The target is a HicB-like antitoxin domain protein from Ligilactobacillus. Its binding site spans several strands, the face of a helix and the surrounding loops.

Target sequence: MEETFVAYPIVITPEKNNEYYQYLVFLPDFGTYCQANSIIEALRVAVKFIRDYALTNELPPMKLELPHSIGEQLVTFVNLEMSN

The binder is an antibody Fv, with its heavy chain (HC) and light chain (LC) each numbered sequentially.

Starting design: VH: QVQLVQSGAEVKKPGASVKVSCKASGYTFTDYAINWMRQAPGQGLEWMGWIRPDSGETTYADKFQGRVTFTLDTSISTAYMELSRLRSDDTAVYYCARYNAKGLGNFFGKWGQGTLVTVSS VL: DVVMTQSPLSLPVTLGQPASISCRSSQSDVPSYIVVPSHWYLQKPGQSPQLLIYLTSNRLWGVPDRFSGSGSGTDFTLKISRVEAEDVGVYYCMQSLQFISTFGQGTKLEIK

Structure prediction before any mutation:
Amino acid sequence: MEETFVAYPIVITPEKNNEYYQYLVFLPDFGTYCQANSIIEALRVAVKFIRDYALTNELPPMKLELPHSIGEQLVTFVNLEMSN
Amino acid sequence: QVQLVQSGAEVKKPGASVKVSCKASGYTFTDYAINWMRQAPGQGLEWMGWIRPDSGETTYADKFQGRVTFTLDTSISTAYMELSRLRSDDTAVYYCARYNAKGLGNFFGKWGQGTLVTVSS
Amino acid sequence: DVVMTQSPLSLPVTLGQPASISCRSSQSDVPSYIVVPSHWYLQKPGQSPQLLIYLTSNRLWGVPDRFSGSGSGTDFTLKISRVEAEDVGVYYCMQSLQFISTFGQGTKLEIK
């Protein structure tokens, strides 16, 4: 069994006055947004998305570059251990 | 300031090819993918695909797969769209547009002025 | 493939009155934690499309505050609180998912 680590950047944007979610979570390598109501949930949902994506798709190449943050955005990596 | 300036109008016969250019200025060309759209007269916008200047990676909408080719000349910050085996229903205004974010994004903040391609027998 | 359906396709409005444009995405079966925002463009007569609203509700800098966007799930709305002559043109909603973009058919707004 190989253990593989992957890392992908995410961009977390606060969504002031949004009735349904407090944060919009963008995964730039996947072209996909997730919603969250806390920073901790944003990290969790990003990892969940990547794991679910990997069940049926080949993961995109890791570029290991962070996007620029704009305004109140938080830009960080999420890291995952993938078991083969 | 960000600008995308396209080549001029073209008149083509069916079966020919057309190559439209899109020259970028006001930003680091290799940082943002260029998208191509078209709009037939009196019709809506249609997405054709994108090209990444940093890698040359492309994606084409299924409708255009096999007939469209996106290329680049990074030395002059220019993207190209070539459409082959033209038909009369390829008559349209063709647009380039830049993504909002470095690499690949989700929406288009800057568009070229458009290039009319007329295909007539 | 995603289909974006706009309503109405033609929208005559009296100057100074409100206008509302709806957009529905065929993409209804994504997991609940996934959001597919809508974006709105205006194409004025003889011009290229221009971005008005991004990520469902964010006005691009310079866009008047009489424009607002809203929506959730598959249903999105663009509102103009008081239509002005300069608002004439065709409005497009758009979504992008996994870098594949899809436009609605367009709504032609005109002053009656």

Nothing here is measured in a lab: the structures are computed, and each effect is judged by how a prediction model rates the interface. Every mutant is built on the best design so far, the incumbent, and compared with it.

What does LC P37R do in CDR-L1?

Prediction: The mutant scores above the start and becomes the incumbent. Proline rests against target Tyr33, whereas arginine only grazes target Leu24. Nearby, LC Val35 gains packing with target Tyr33 and Cys34, although HC Asn106 and LC Ser72 lose contacts. The benefit may come from the loop settling differently.

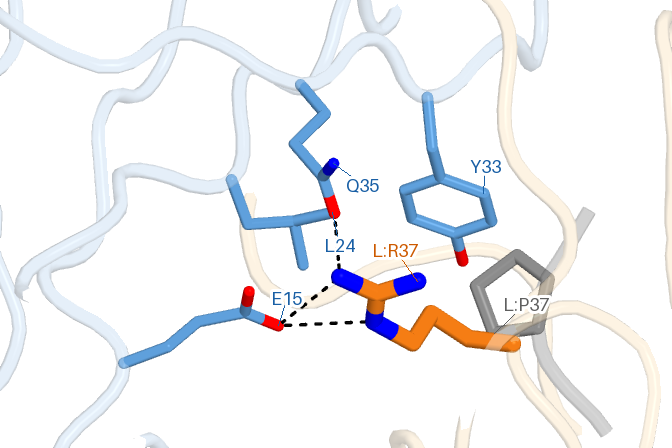
LC P37R, with the old side chain gray, the new one orange, and target Glu15, Leu24, Tyr33 and Gln35 blue. Only one of the repeated predictions is pictured each time, with dashes for its possible hydrogen bonds; the text goes by what most predictions agree on, which may be fewer bonds.

What if LC R37P is paired with LC Q98N in CDR-L3?

Prediction: Predicted binding is weaker, so the incumbent stays. Proline meets target Tyr33 again, and LC Val35 loses its added packing. Asparagine keeps the backbone hydrogen bond to target Gly31 but, being shorter than glutamine, no longer reaches target Tyr53. Either mutation could contribute.

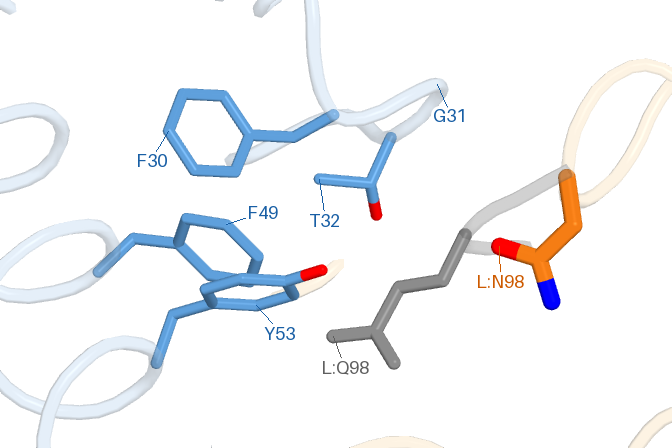
LC Q98N beside target Gly31, Thr32 and Tyr53.

How do LC Y33D and LC R37I fare together in CDR-L1?

Prediction: Predicted affinity is far lower, and both are dropped. LC Tyr33 normally lies against target Cys34, Val45, Lys48 and Phe49 and hydrogen-bonds to target Asp52. The mutant cannot be placed reliably, so its contacts are unknown. Trading a large ring for a negative charge near Asp52 is a plausible cause, but the isoleucine may also matter.

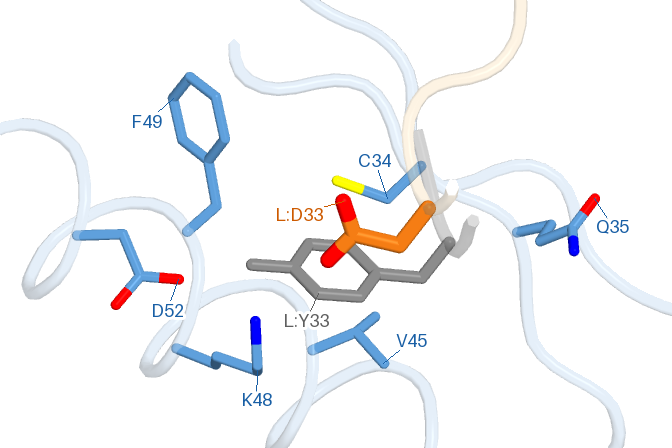
LC Y33D among target Cys34, Val45, Lys48, Phe49 and Asp52.

What happens with HC G103T in CDR-H3?

Prediction: The modelled interaction gets stronger, and the mutation is kept. Glycine has no lasting contact. Threonine packs against target Val11 and Pro67 and hydrogen-bonds to target Gln73 through both backbone and side chain. Its methyl and hydroxyl groups seem well matched to this partly nonpolar, partly polar patch.

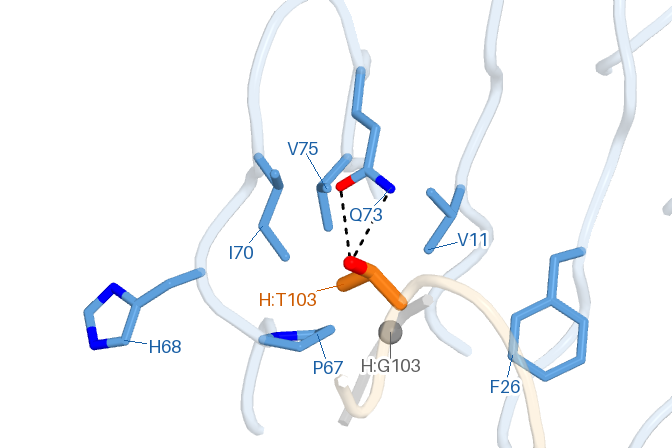
HC G103T with target Val11, Pro67 and Gln73.

Next door, what is the effect of HC L104F?

Prediction: It is predicted to diminish binding, so leucine remains. Both residues touch target Ile70 and make a backbone hydrogen bond to target Tyr33. The ring also reaches target Gln73, while LC Leu97 loses contact with target Thr32. The extra bulk may shift the fit elsewhere.

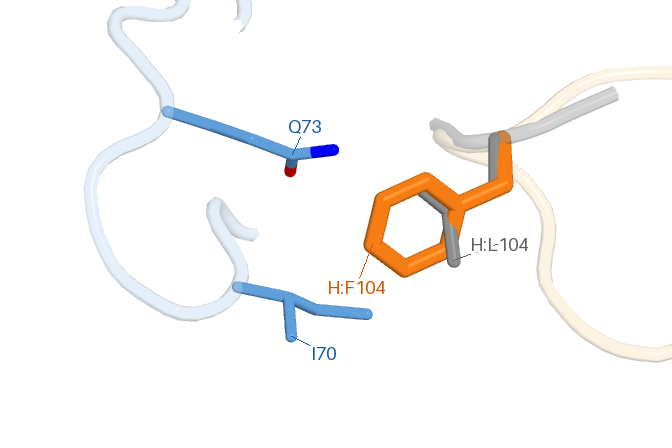
HC L104F near target Ile70 and Gln73.

How does a negative charge, HC T103E, compare?

Prediction: Predicted affinity is essentially unchanged, and threonine stays. Glutamate keeps the contact with target Val11, exchanges Pro67 for Ile70 and loses the hydrogen bonds to Gln73. Occupying this patch may therefore matter more than those particular bonds.

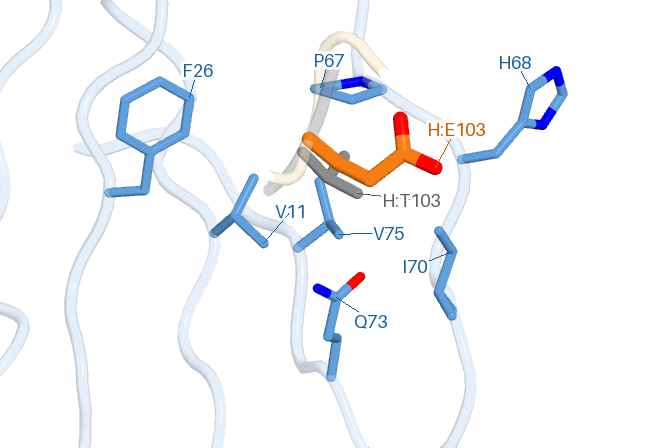
HC T103E with target Val11, Pro67, Ile70 and Gln73.

What follows from LC Q98N and LC F99N in CDR-L3?

Prediction: The pair scores below the incumbent and is set aside. LC Asn98 retains the backbone bond to target Gly31 and adds a hydrogen bond to target Thr32. LC Asn99, however, only brushes target Asp29, Phe30 and Gly31, which phenylalanine covers. Lost aromatic packing is a likely cost, though neither mutation is tested alone.

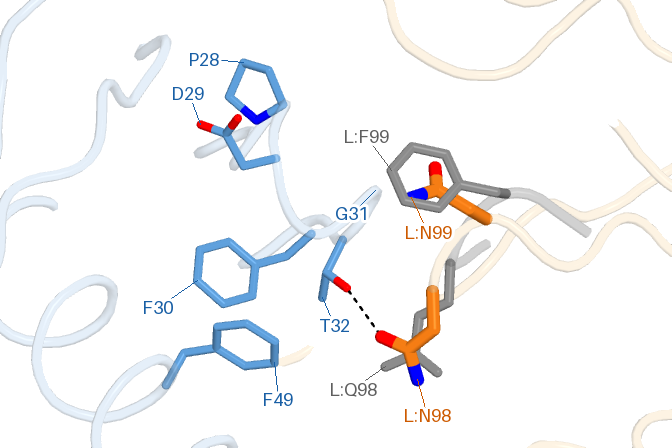
LC Q98N and F99N against target Asp29, Phe30, Gly31 and Thr32.

What about LC R37P together with LC N58K in CDR-L2?

Prediction: Predicted binding is stronger, and both are carried forward. In the incumbent, LC Arg37 by now forms a salt bridge with target Glu15, while LC Asn58 has no stable contact. In the mutant, lysine supplies that bridge and proline again meets target Tyr33. Since proline earlier scores below arginine, the pair probably benefits from having the bridge and the packing at once.

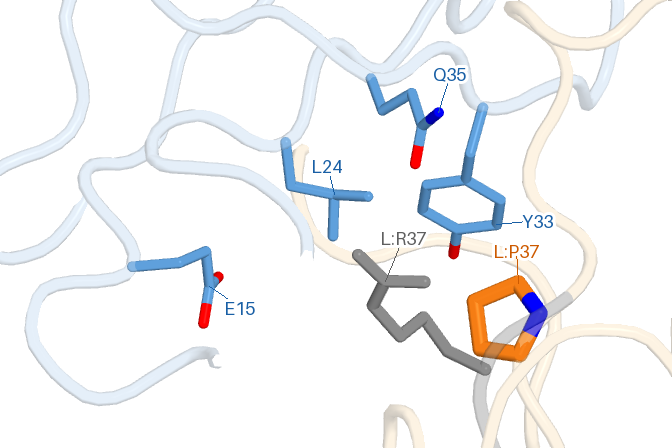
LC R37P near target Glu15, Leu24, Tyr33 and Gln35.

How does CDR-L1 respond to LC V35L?

Prediction: The modelled interaction gets weaker, so valine is retained. Leucine preserves the backbone bond to target Tyr33 and the contact with target Tyr21, but packs against target Tyr33 in place of Leu24 and Gln35. Valine branches close to the backbone and favors extended conformations, which may suit this pairing with a target strand.

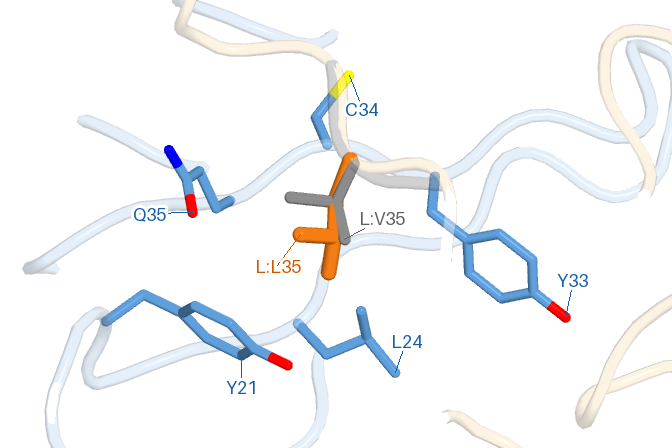
LC V35L among target Tyr21, Leu24, Tyr33 and Gln35.

What does HC R52I do in CDR-H2?

Prediction: Predicted affinity is lower, and arginine stays. Arginine sits near the similarly charged target Lys63, whereas isoleucine makes no persistent contact. Removing a repulsion would ordinarily help, so the contacts do not explain this result.

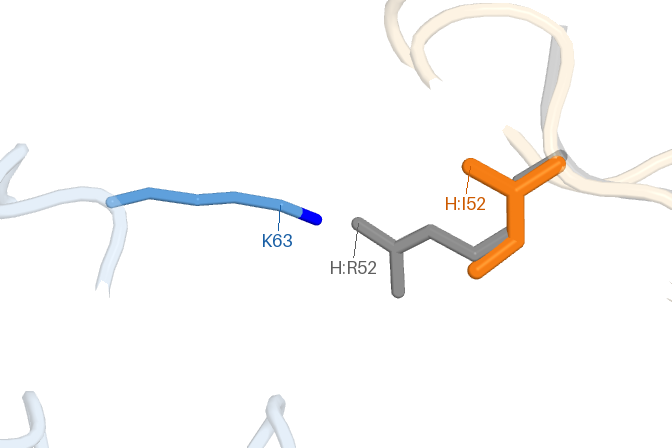
HC R52I beside target Lys63.

What if LC V35M and LC F99L are combined?

Prediction: This mutant scores far below the incumbent and is discarded. Methionine keeps valine's backbone bond but loses target Gln35, while leucine keeps target Phe30 and Gly31 but loses Asp29. Disturbing both loops may compound the cost, although these modest changes do not fully account for its size.

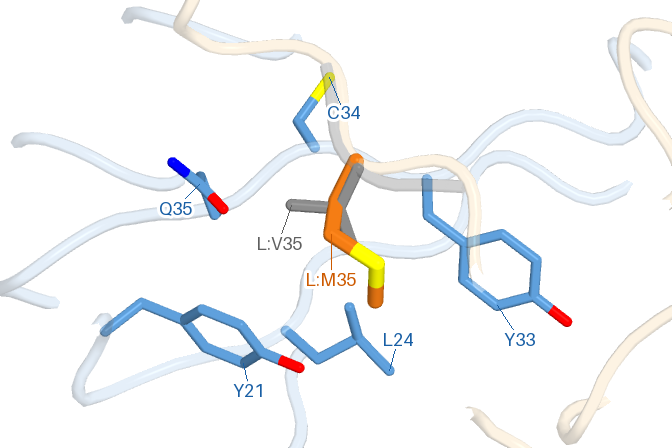
LC V35M with target Tyr21, Leu24, Tyr33 and Gln35.

How does an aromatic ring, LC Q98Y, fare in CDR-L3?

Prediction: Predicted binding is about the same, so glutamine remains. Tyrosine holds the backbone bond to target Gly31 and the contact with Tyr53, and adds packing with target Thr32 and Phe49. More contact does not necessarily mean a better interface.

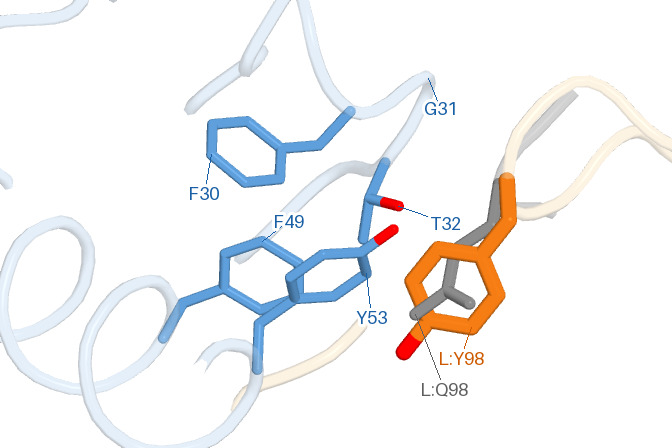
LC Q98Y near target Gly31, Thr32, Phe49 and Tyr53.

What is the effect of HC N100L in CDR-H3?

Prediction: It is predicted to boost binding and joins the incumbent. Neither residue steadily touches the target, but the backbone bond to target Tyr33 moves from HC Leu104 to HC Gly105, and HC Asn106 gains packing and a hydrogen bond with target Gly31. LC Val35 loses target Tyr21 and Leu24. Leucine probably acts indirectly, by reshaping its loop.

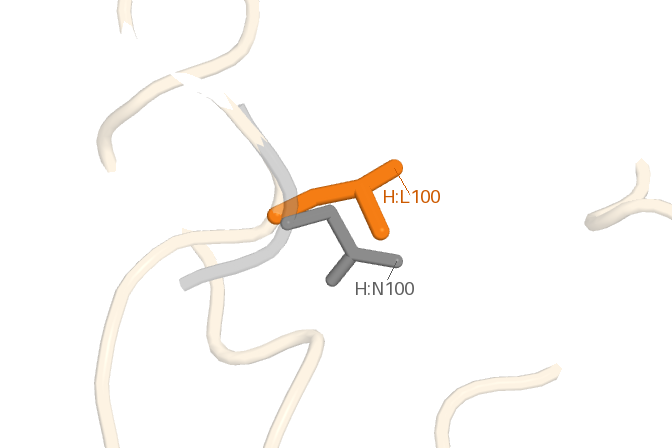
HC N100L, with no target residue close enough to be drawn.

What does an added hydroxyl, LC F99Y, do in CDR-L3?

Prediction: The mutant scores about level with the incumbent, and phenylalanine stays. Both rings lie against target Phe30 and Gly31. Tyrosine gives up target Asp29 but touches target Pro28 and hydrogen-bonds to its backbone. The gains and losses seem to balance, suggesting that the ring is the important feature.

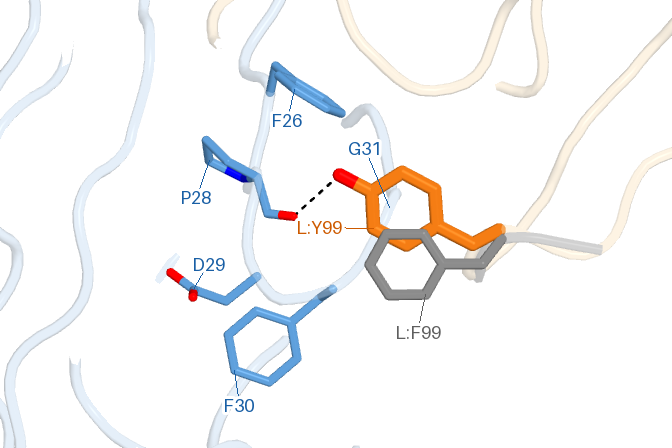
LC F99Y beside target Pro28, Asp29, Phe30 and Gly31.

How do HC Y99L and HC A101S fare together in CDR-H3?

Prediction: Predicted binding is weaker, and neither is kept. HC position 99 has no regular target contact with either residue, and position 101 only skims target Ile70. Yet the hydrogen bonds from HC Gly105 and Asn106 disappear, suggesting that one or both original residues support the loop's shape.

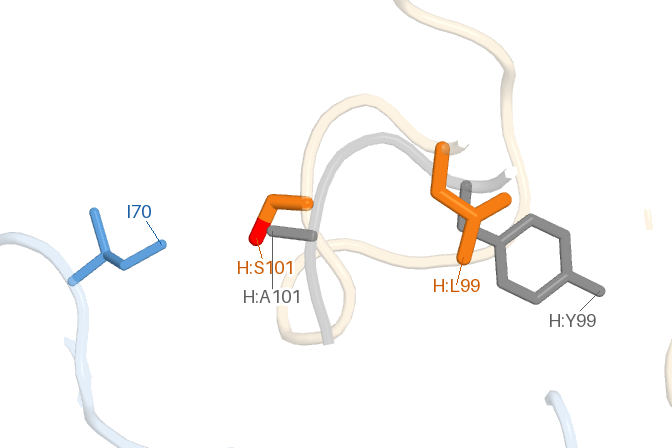
HC Y99L and A101S, shown with target Ile70.

What happens with HC G105D in the same loop?

Prediction: The modelled interaction gets weaker, so glycine remains. Aspartate keeps the backbone bond to target Tyr33 and adds contact with target Phe26. Placing a charge against that nonpolar ring may be costly, or the loop may need glycine's flexibility.

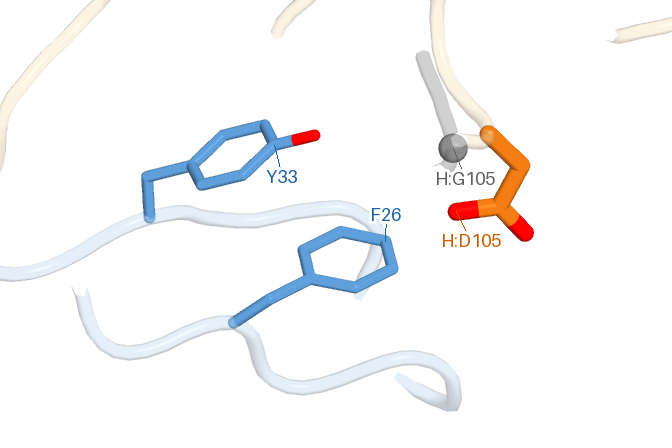
HC G105D near target Phe26 and Tyr33.

The best design overall carries HC N100L, HC G103T and LC N58K, with LC position 37 back at its original proline. It scores far above the start, and its interface is predicted with confidence.

Final design: VH: QVQLVQSGAEVKKPGASVKVSCKASGYTFTDYAINWMRQAPGQGLEWMGWIRPDSGETTYADKFQGRVTFTLDTSISTAYMELSRLRSDDTAVYYCARYLAKTLGNFFGKWGQGTLVTVSS VL: DVVMTQSPLSLPVTLGQPASISCRSSQSDVPSYIVVPSHWYLQKPGQSPQLLIYLTSKRLWGVPDRFSGSGSGTDFTLKISRVEAEDVGVYYCMQSLQFISTFGQGTKLEIK

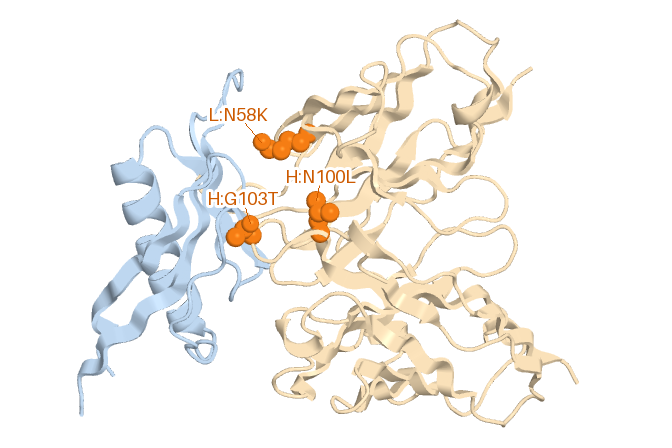
The whole final complex, with the target pale blue, the binder pale orange and the side chains that differ from the start as orange spheres.

Against this target, the predictions favor a CDR-L1 whose backbone pairs with the target strand at Tyr33 and Gln35. They favor tyrosine at LC 33 against the helix, a compact valine at LC 35, and proline at LC 37 when lysine at LC 58 supplies the positive charge for target Glu15. In CDR-L3, they prefer a residue at LC 98 long enough to reach target Tyr53, either glutamine or tyrosine, and an aromatic ring at LC 99 over target Phe30 and Gly31.

On the heavy chain, they favor a side chain such as threonine or glutamate at HC 103 to cover target Val11, leucine at HC 100 and 104, glycine at HC 105, and arginine over isoleucine at HC 52. They disfavor a longer side chain at LC 35, phenylalanine at HC 104 and aspartate at HC 105. On the less certain evidence of paired mutations, they also argue against removing the rings at LC 33 and LC 99, shortening LC Gln98, or replacing HC Tyr99 and Ala101 together.